A binder for this winged helix-turn-helix domain-containing protein from Providencia hangzhouensis has to cover a chemically mixed site. Leucines, valines and tyrosines lie among threonines, glutamines and lysines, so burying the greasy side chains risks leaving their polar neighbours without partners. All structures and binding changes described here are computational predictions, not experimental observations.

Target sequence: MIYILNNIIKYNSDLGEIFRVDTELSVMKLTPVLNYIFIILIQNNKTTITREEILKKILNKYDLKVSINTLNQYISTLRKVLHQQLLVENAILSISKRPCYLF

Starting binder: MSRRERIKEKLRELMDKMKKIVDKKRRRKKAGEDDVEDLEEEVDKIWNEAYNLIFGDDDDDDDDDNEILQLFLEPADLHALFFAQ

Computed backbone of the complex, before any changes:
Amino acid sequence: MIYILNNIIKYNSDLGEIFRVDTELSVMKLTPVLNYIFIILIQNNKTTITREEILKKILNKYDLKVSINTLNQYISTLRKVLHQQLLVENAILSISKRPCYLF
Amino acid sequence: MSRRERIKEKLRELMDKMKKIVDKKRRRKKAGEDDVEDLEEEVDKIWNEAYNLIFGDDDDDDDDDNEILQLFLEPADLHALFFAQ
Repeated sequence: MIYILNNIIKYNSDLGEIFRVDTELSVMKLTPVLNYIFIILIQNNKTTITREEILKKILNKYDLKVSINTLNQYISTLRKVLHQQLLVENAILSISKRPCYLF
Repeated sequence: MSRRERIKEKLRELMDKMKKIVDKKRRRKKAGEDDVEDLEEEVDKIWNEAYNLIFGDDDDDDDDDNEILQLFLEPADLHALFFAQ
């Protein structure tokens, strides 16, 4: 599925690709677990989802059991990737200042 | 050597270390050995070293481009792969 974020970023969730709408030459490719976490955050953009709920989804999808601290590190990694592509404070604030609330 | 090149070289080093640990887990599993707690500790240590390279210390904004972040995603993937079994 293709998402357009702040009219600046295209995200292809099927391929895990993040790029600017004005050029497709600077593609960042997410790894599978990071891509899944990003999908969870996008799909819950207007709702509150807890880190425990995200961990449960990751366990069910990948049989992957990681600590809250590790999940926070993966989310911080996503924020840094988005910040590099977006250079927009609003996208970063949506991830960091709300309980797993995207944008 | 520039800071950018030092970071890339270090990330490749950490990635290679993580690949070895993933291979050790696979060999232990193949040999019927279930205890991998020492490998779990080792992989977490390497992951945190890579994480701190990217997120540690101030003044790293200029060097964190798409190429460096793409290299950093490889340790993140290997870390997740290790625990996803």

The binder meets the site mainly with its second and third helices and the acidic loop between them. Each step mutates the best design so far and is compared with it.

The first step pairs D58E with F72L. Binder Asp58, in the loop, has no steady target contact, while Phe72 on helix 3 rests against target Thr77. Computed binding goes down sharply. Glu58 finds no partner and Leu72 still meets Thr77. A smaller side chain may cover that spot less well, but the contacts do not explain so large a drop.

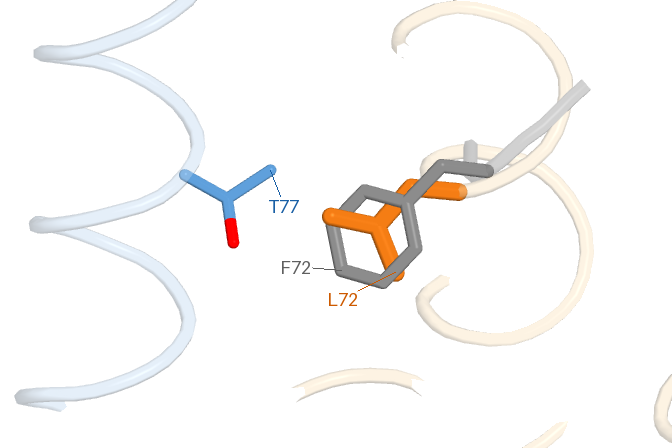
F72L beside target Thr77, with the old side chain gray, the new one orange and target residues blue. Here and below, any dashes link polar atoms that lie close in one sampled model; some don't hold up in repeat predictions, and the text doesn't count them.

Q70H and D77N both alter helix 3. Binder Gln70 lies against target Met28 and hydrogen-bonds to the Lys29 backbone, and binder Asp77 touches target Thr31. The variant is predicted to bind far more weakly, and it cannot be placed reliably. Histidine may lack the reach for that backbone bond, or the lost charge may matter.

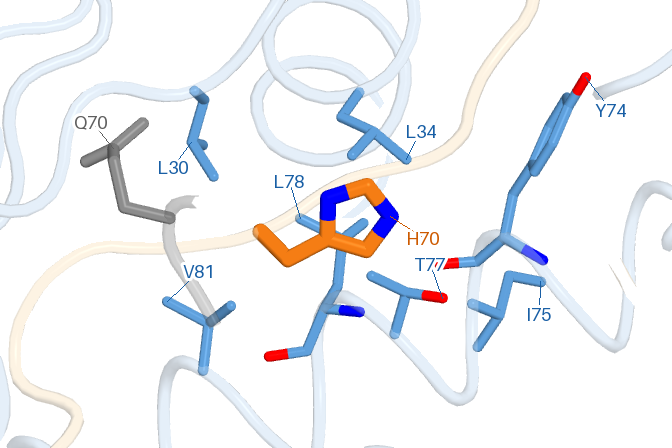
Q70H overlaid on the earlier pose, with target residues including Leu30, Leu34 and Tyr74.

Next come F55Q and N66W. Binder Phe55 on helix 2 covers target Ser76, Thr77 and Lys80, while Asn66, at the start of helix 3, touches target Met28 and hydrogen-bonds to target Gln85. The pair is predicted to weaken binding greatly, leaving the arrangement uncertain. Making a nonpolar contact polar and replacing a small amide with a bulky ring could each be costly.

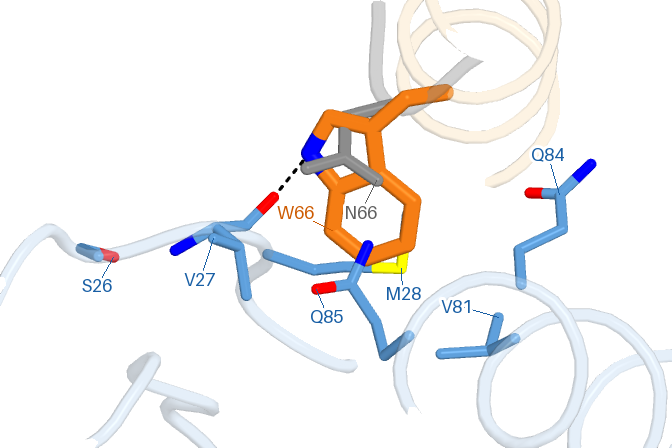
N66W with target residues including Met28, Gln84 and Gln85.

F72Y and A80Q change the binder's helix 3 contacts with target Thr77 and Val33, respectively. Computed binding falls steeply, and no dependable pose emerges. Both mutations add polar groups, which may be buried without partners.

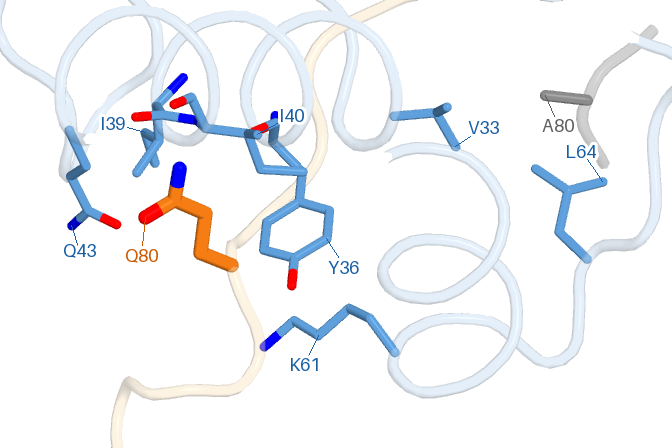
A80Q overlaid on the earlier pose, with target residues including Val33, Tyr36 and Leu64.

N66F and D77Y put aromatic rings in place of binder Asn66, the partner of target Met28 and Gln85, and binder Asp77, beside target Thr31. They are predicted to diminish binding severely, with no trustworthy placement. Phenylalanine cannot make the asparagine's hydrogen bond, and either ring may be too large.

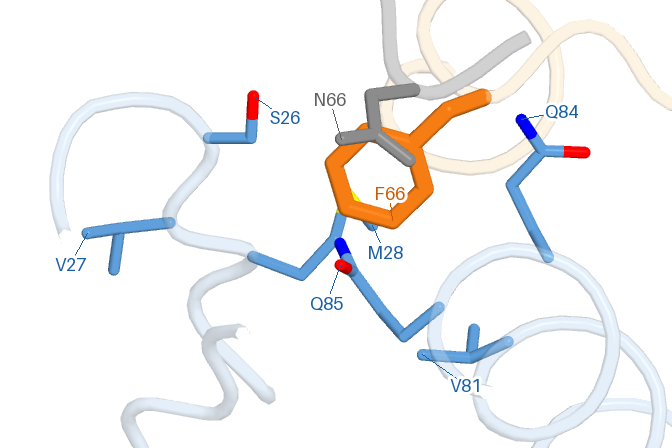
N66F overlaid on the earlier pose, with target residues including Met28, Gln84 and Gln85.

The following step combines D60K and A84I. Binder Asp60 in the loop has no lasting contact, and Ala84 in the tail only grazes target Tyr62, Asp63 and Leu64. This design is predicted to bind more tightly and becomes the best design so far, carrying both mutations forward. Ile84 now packs against Tyr62 and Leu64, while Lys60 has no steady partner. Added nonpolar burial is the likelier cause, although reducing the loop's negative charge could contribute.

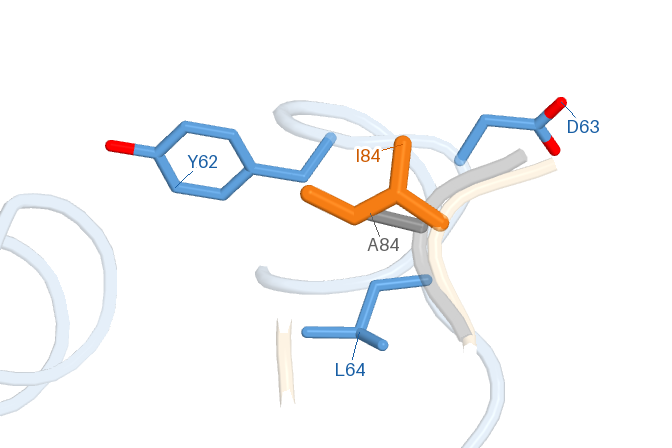
A84I beside target Tyr62, Asp63 and Leu64.

D77Y is then tried with I84D, changing the binder's contact with target Thr31 and its new one with Tyr62 and Leu64. Computed binding drops heavily, and the pose is unresolved. A carboxylate should suit that nonpolar patch poorly, especially beside target Asp63, but Tyr77 may share the blame.

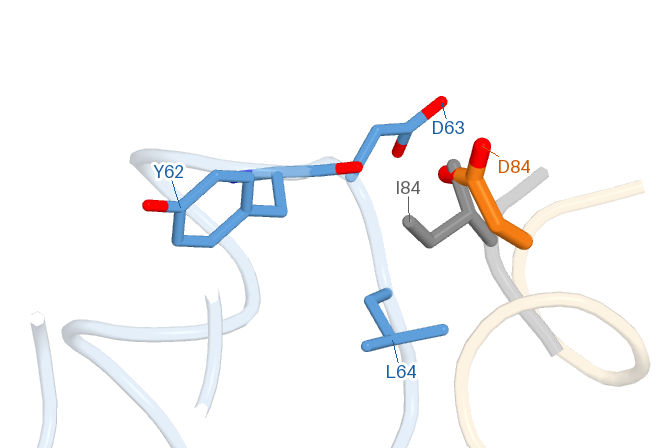
I84D beside target Tyr62, Asp63 and Leu64.

I54Q and N66Y replace binder Ile54, which leans on target Lys80 from helix 2, and Asn66, which meets target Met28 and Gln85. The result is predicted to bind much more weakly and has no credible pose. Glutamine may cover the lysine's hydrocarbon stem poorly. Trouble has also accompanied every aromatic at position 66, though always with a second mutation.

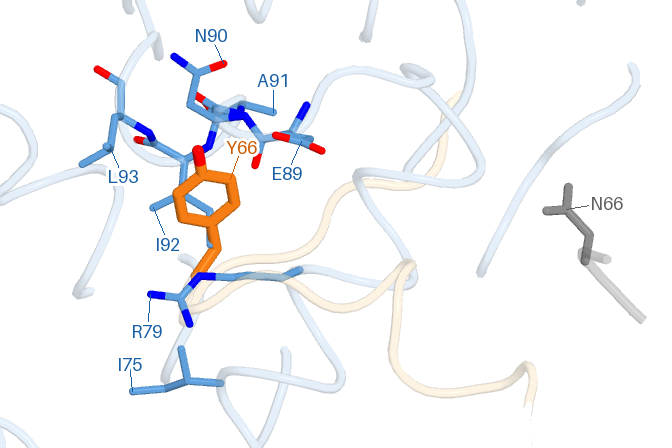
N66Y overlaid on the earlier pose, with target residues including Ile75, Arg79 and Glu89.

F55L comes with A76M. Binder Phe55 lies over target Ser76, Thr77 and Lys80, whereas binder Ala76 on helix 3 scarcely reaches target Leu34 and Tyr74. Together they are predicted to strengthen binding, and both stay in the best design so far. Leu55 keeps the same partners, and Met76 packs against Leu34, Tyr74 and Thr77. Elsewhere, the backbone of binder Asp64 gains a hydrogen bond to target Gln84, and binder Phe83 meets target Val66. Methionine plausibly fills space that alanine left empty, though its share of the gain is not isolated.

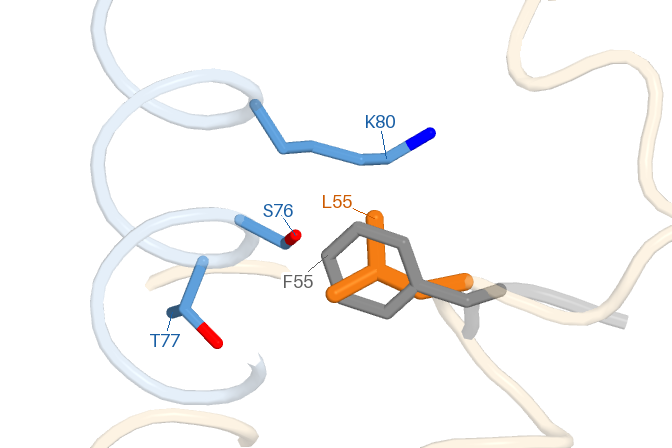
F55L beside target Ser76, Thr77 and Lys80.

L55M and L69V alter two binder leucines. Leu55 covers target Ser76, Thr77 and Lys80, and Leu69 on helix 3 sits among target Met28, Lys80 and Gln84. Computed binding goes far down, with no reliable docking. Valine is shorter and less favourable in a helix, so it may leave a gap, and flexible methionine may fit less firmly.

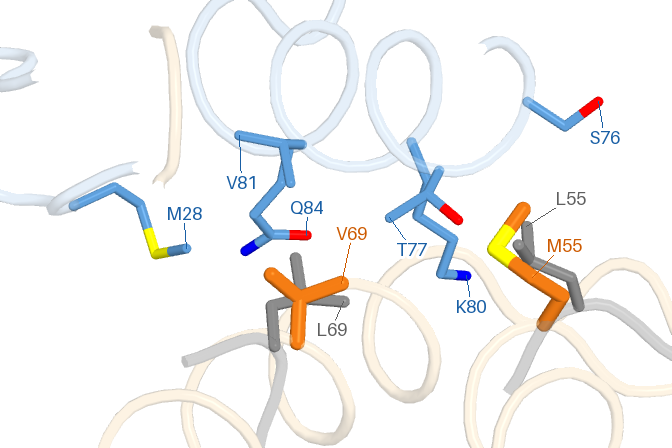
L69V and L55M overlaid on the earlier pose, with target residues including Met28, Thr77 and Lys80.

D65Y and L69F enlarge binder Asp65, a loop residue that brushes target Gln84, and Leu69, between target Met28, Lys80 and Gln84. A large weakening of binding is predicted. Tyr65 hydrogen-bonds to target Gln84 and, through its backbone, Gln85, while Phe69 meets target Met28, Lys80, Val81 and Gln85. Binder residues 55 and 57 gain backbone bonds to Lys80, but Leu55 stops packing on Thr77 and Lys80, and Asp64 on Lys80. The rings seem to win their contacts by disturbing existing ones.

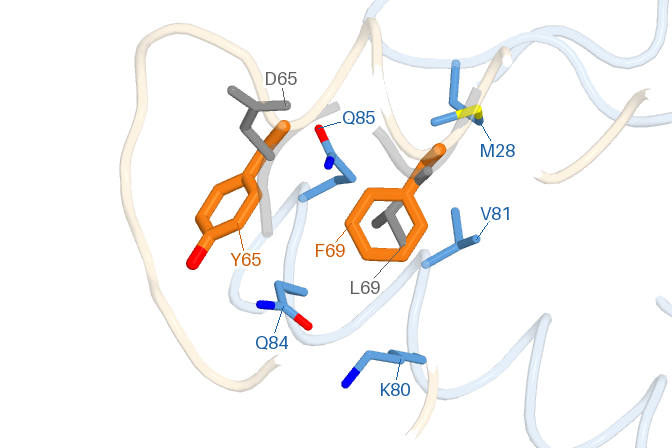
L69F and D65Y with target Met28, Lys80, Val81, Gln84 and Gln85.

W47V and H79M remove two binder aromatics. Trp47 on helix 2 packs against target Gln73 and Tyr74 and hydrogen-bonds to Gln73, while His79 on helix 3 hydrogen-bonds to Tyr74. The variant is predicted to bind far more weakly. The pose shifts, with Val47 touching target Thr70 and Tyr74 and Met79 making no steady contact. Binder Asp44 picks up target Ser67, but binder Tyr51 and Ile54 lose their packing. The original rings probably help fix the binder's position through shape and hydrogen bonding.

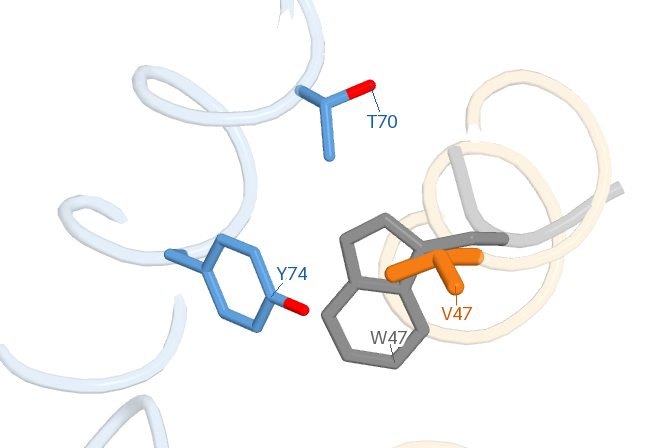
W47V near target Thr70 and Tyr74, with the old binder overlaid on the new pose.

L69G and M76A trim binder Leu69, which meets target Met28, Lys80 and Gln84, and Met76, which meets target Leu34, Tyr74 and Thr77. Computed binding plunges, and the placement becomes doubtful. Both remove nonpolar bulk, and glycine may also loosen helix 3.

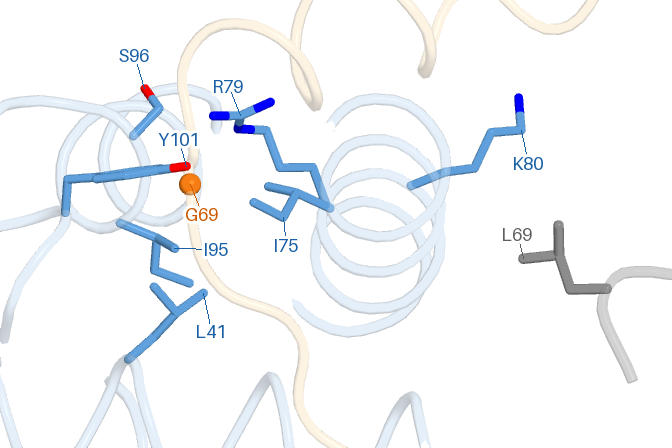
L69G overlaid on the earlier pose, with target residues including Ile75, Arg79 and Lys80.

Next are D64S and L73M. Binder Asp64 forms a salt bridge with target Lys80 and a backbone bond to Gln84, and Leu73 on helix 3 touches target Met28, Leu30 and Leu34. Predicted binding is about unchanged, and neither mutation is kept. Ser64 makes only glancing contact, Met73 meets target Thr31 and Leu34, and binder Ala80 and Phe83 lose contacts with target Tyr74 and Val66. Binder Asp62 now pairs with Lys80, suggesting that loop acids can stand in for one another.

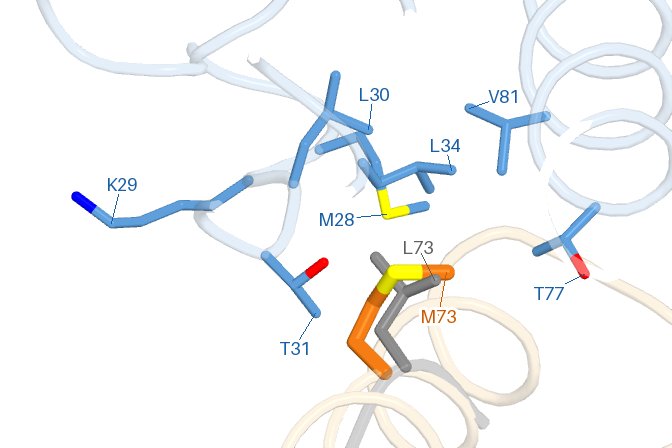
L73M with target residues including Met28, Leu30, Thr31 and Leu34.

L55I and D61E modify binder Leu55, over target Ser76, Thr77 and Lys80, and Asp61, which forms a salt bridge with Lys80. Computed binding holds roughly level, so the best design so far stands. Ile55 packs only on Lys80, Glu61 hardly reaches it, and binder Ile54 loses it. These contacts may be individually modest, perhaps because Asp64 remains available to the lysine.

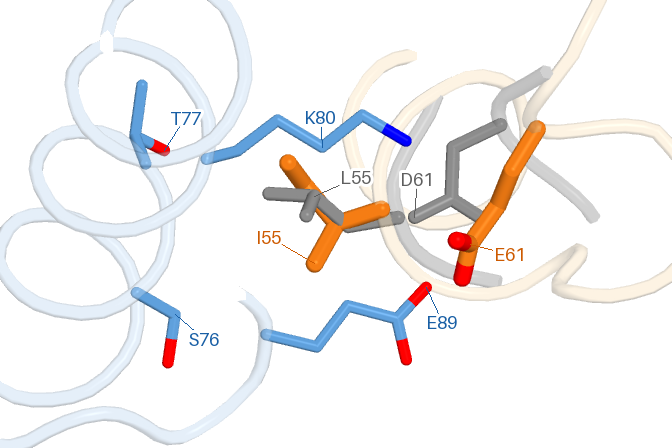
L55I and D61E with target Ser76, Thr77, Lys80 and Glu89.

N66Q and Q85Y change binder Asn66, the partner of target Met28 and Gln85, and the binder's terminal Gln85, which touches target Asp63 and bonds to it backbone to backbone. The pair is predicted to diminish binding. Tyr85 preserves the Asp63 contacts, but Gln66 exchanges both old partners for target Val27. This suggests that even one extra methylene misplaces the amide.

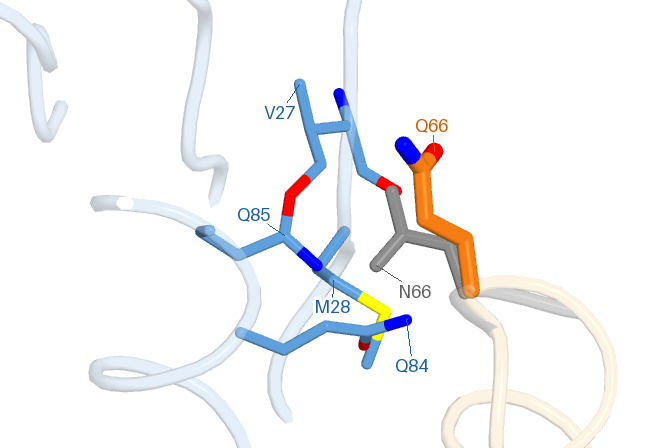
N66Q with target Val27, Met28, Gln84 and Gln85.

D61E returns with M76P, changing the binder's Asp61 salt bridge to target Lys80 and its Met76 packing against target Leu34, Tyr74 and Thr77. Binding is predicted to weaken drastically, without a convincing pose. Since D61E was tolerated alongside L55I, proline is the stronger suspect, as it removes the long side chain and tends to kink a helix.

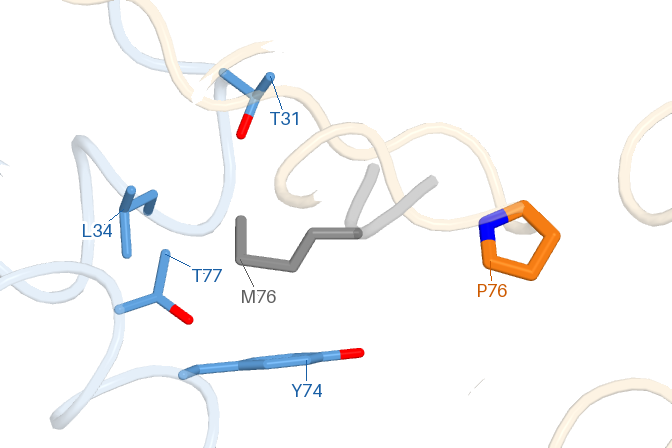
M76P overlaid on the earlier pose, with target Thr31, Leu34, Tyr74 and Thr77.

D77E and F83V alter binder Asp77, beside target Thr31, and Phe83, which ends helix 3, packs on target Val66 and shares a backbone bond with Lys65. Computed binding goes down steeply. Glu77 hydrogen-bonds to Thr31 and the Val33 backbone, but Val83 touches only target Leu64, and binder Gln85 loses target Asp63. The tail's lost backbone pairing probably outweighs the new bonds.

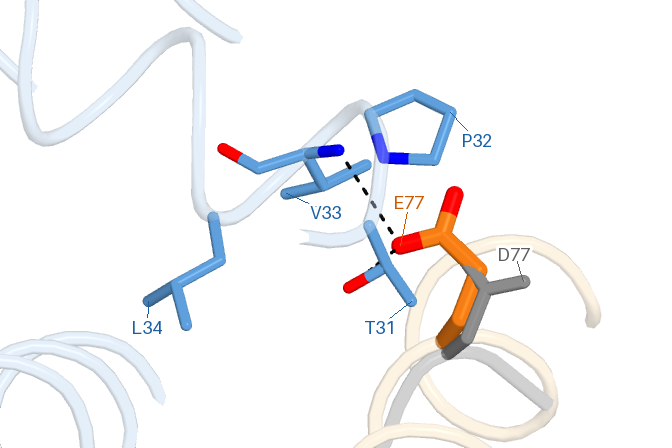
D77E beside target Thr31, Pro32, Val33 and Leu34.

The best design overall carries F55L, D60K, A76M and A84I. It is predicted to bind far more tightly than the starting binder, with a confidently modelled interface.

Final binder: MSRRERIKEKLRELMDKMKKIVDKKRRRKKAGEDDVEDLEEEVDKIWNEAYNLILGDDDKDDDDDNEILQLFLEPMDLHALFFIQ

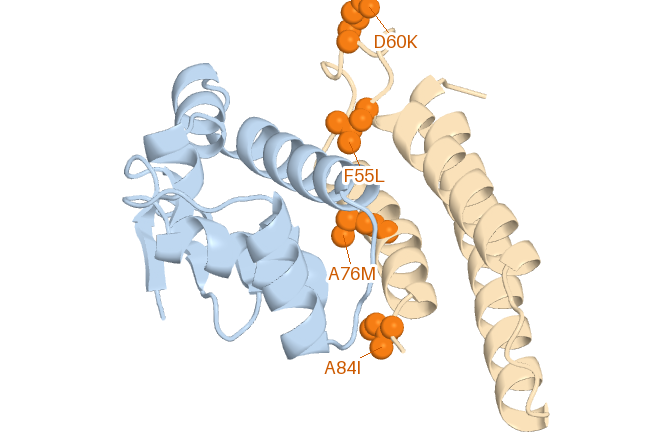
The final complex, with the target pale blue, the binder pale orange and side chains that differ from the start as orange spheres.

The predictions favor a nonpolar core along binder helix 3: leucine at 69 against target Met28, Lys80 and Gln84, leucine or methionine at 73 near target Leu34, phenylalanine at 72 on target Thr77, and a long side chain such as methionine at 76 reaching target Leu34 and Tyr74. On helix 2, they favor keeping Trp47, Asn48 and Tyr51 around target Gln73, with nonpolar residues at 54 and 55 near target Lys80 and loop acids to meet its charge.

At the edges, the favored binder residues are Asn66 for target Gln85, Gln70 for the target Lys29 backbone, Asp77 by target Thr31, and His79 and a small Ala80 by target Tyr74. Binder Phe83 and Ile84 cover target Val66 and Leu64, while the tail pairs backbones with target Lys65 and Asp63.

Because every step changes two residues, individual preferences remain inferences. With that caveat, the predictions argue against aromatics at binder positions 66 and 77, resizing Leu69, shrinking Trp47 or Phe83, polar groups at 54, 55 or 84, and glycine or proline within helix 3. They favor filling nonpolar gaps while leaving the surrounding hydrogen bonds in place.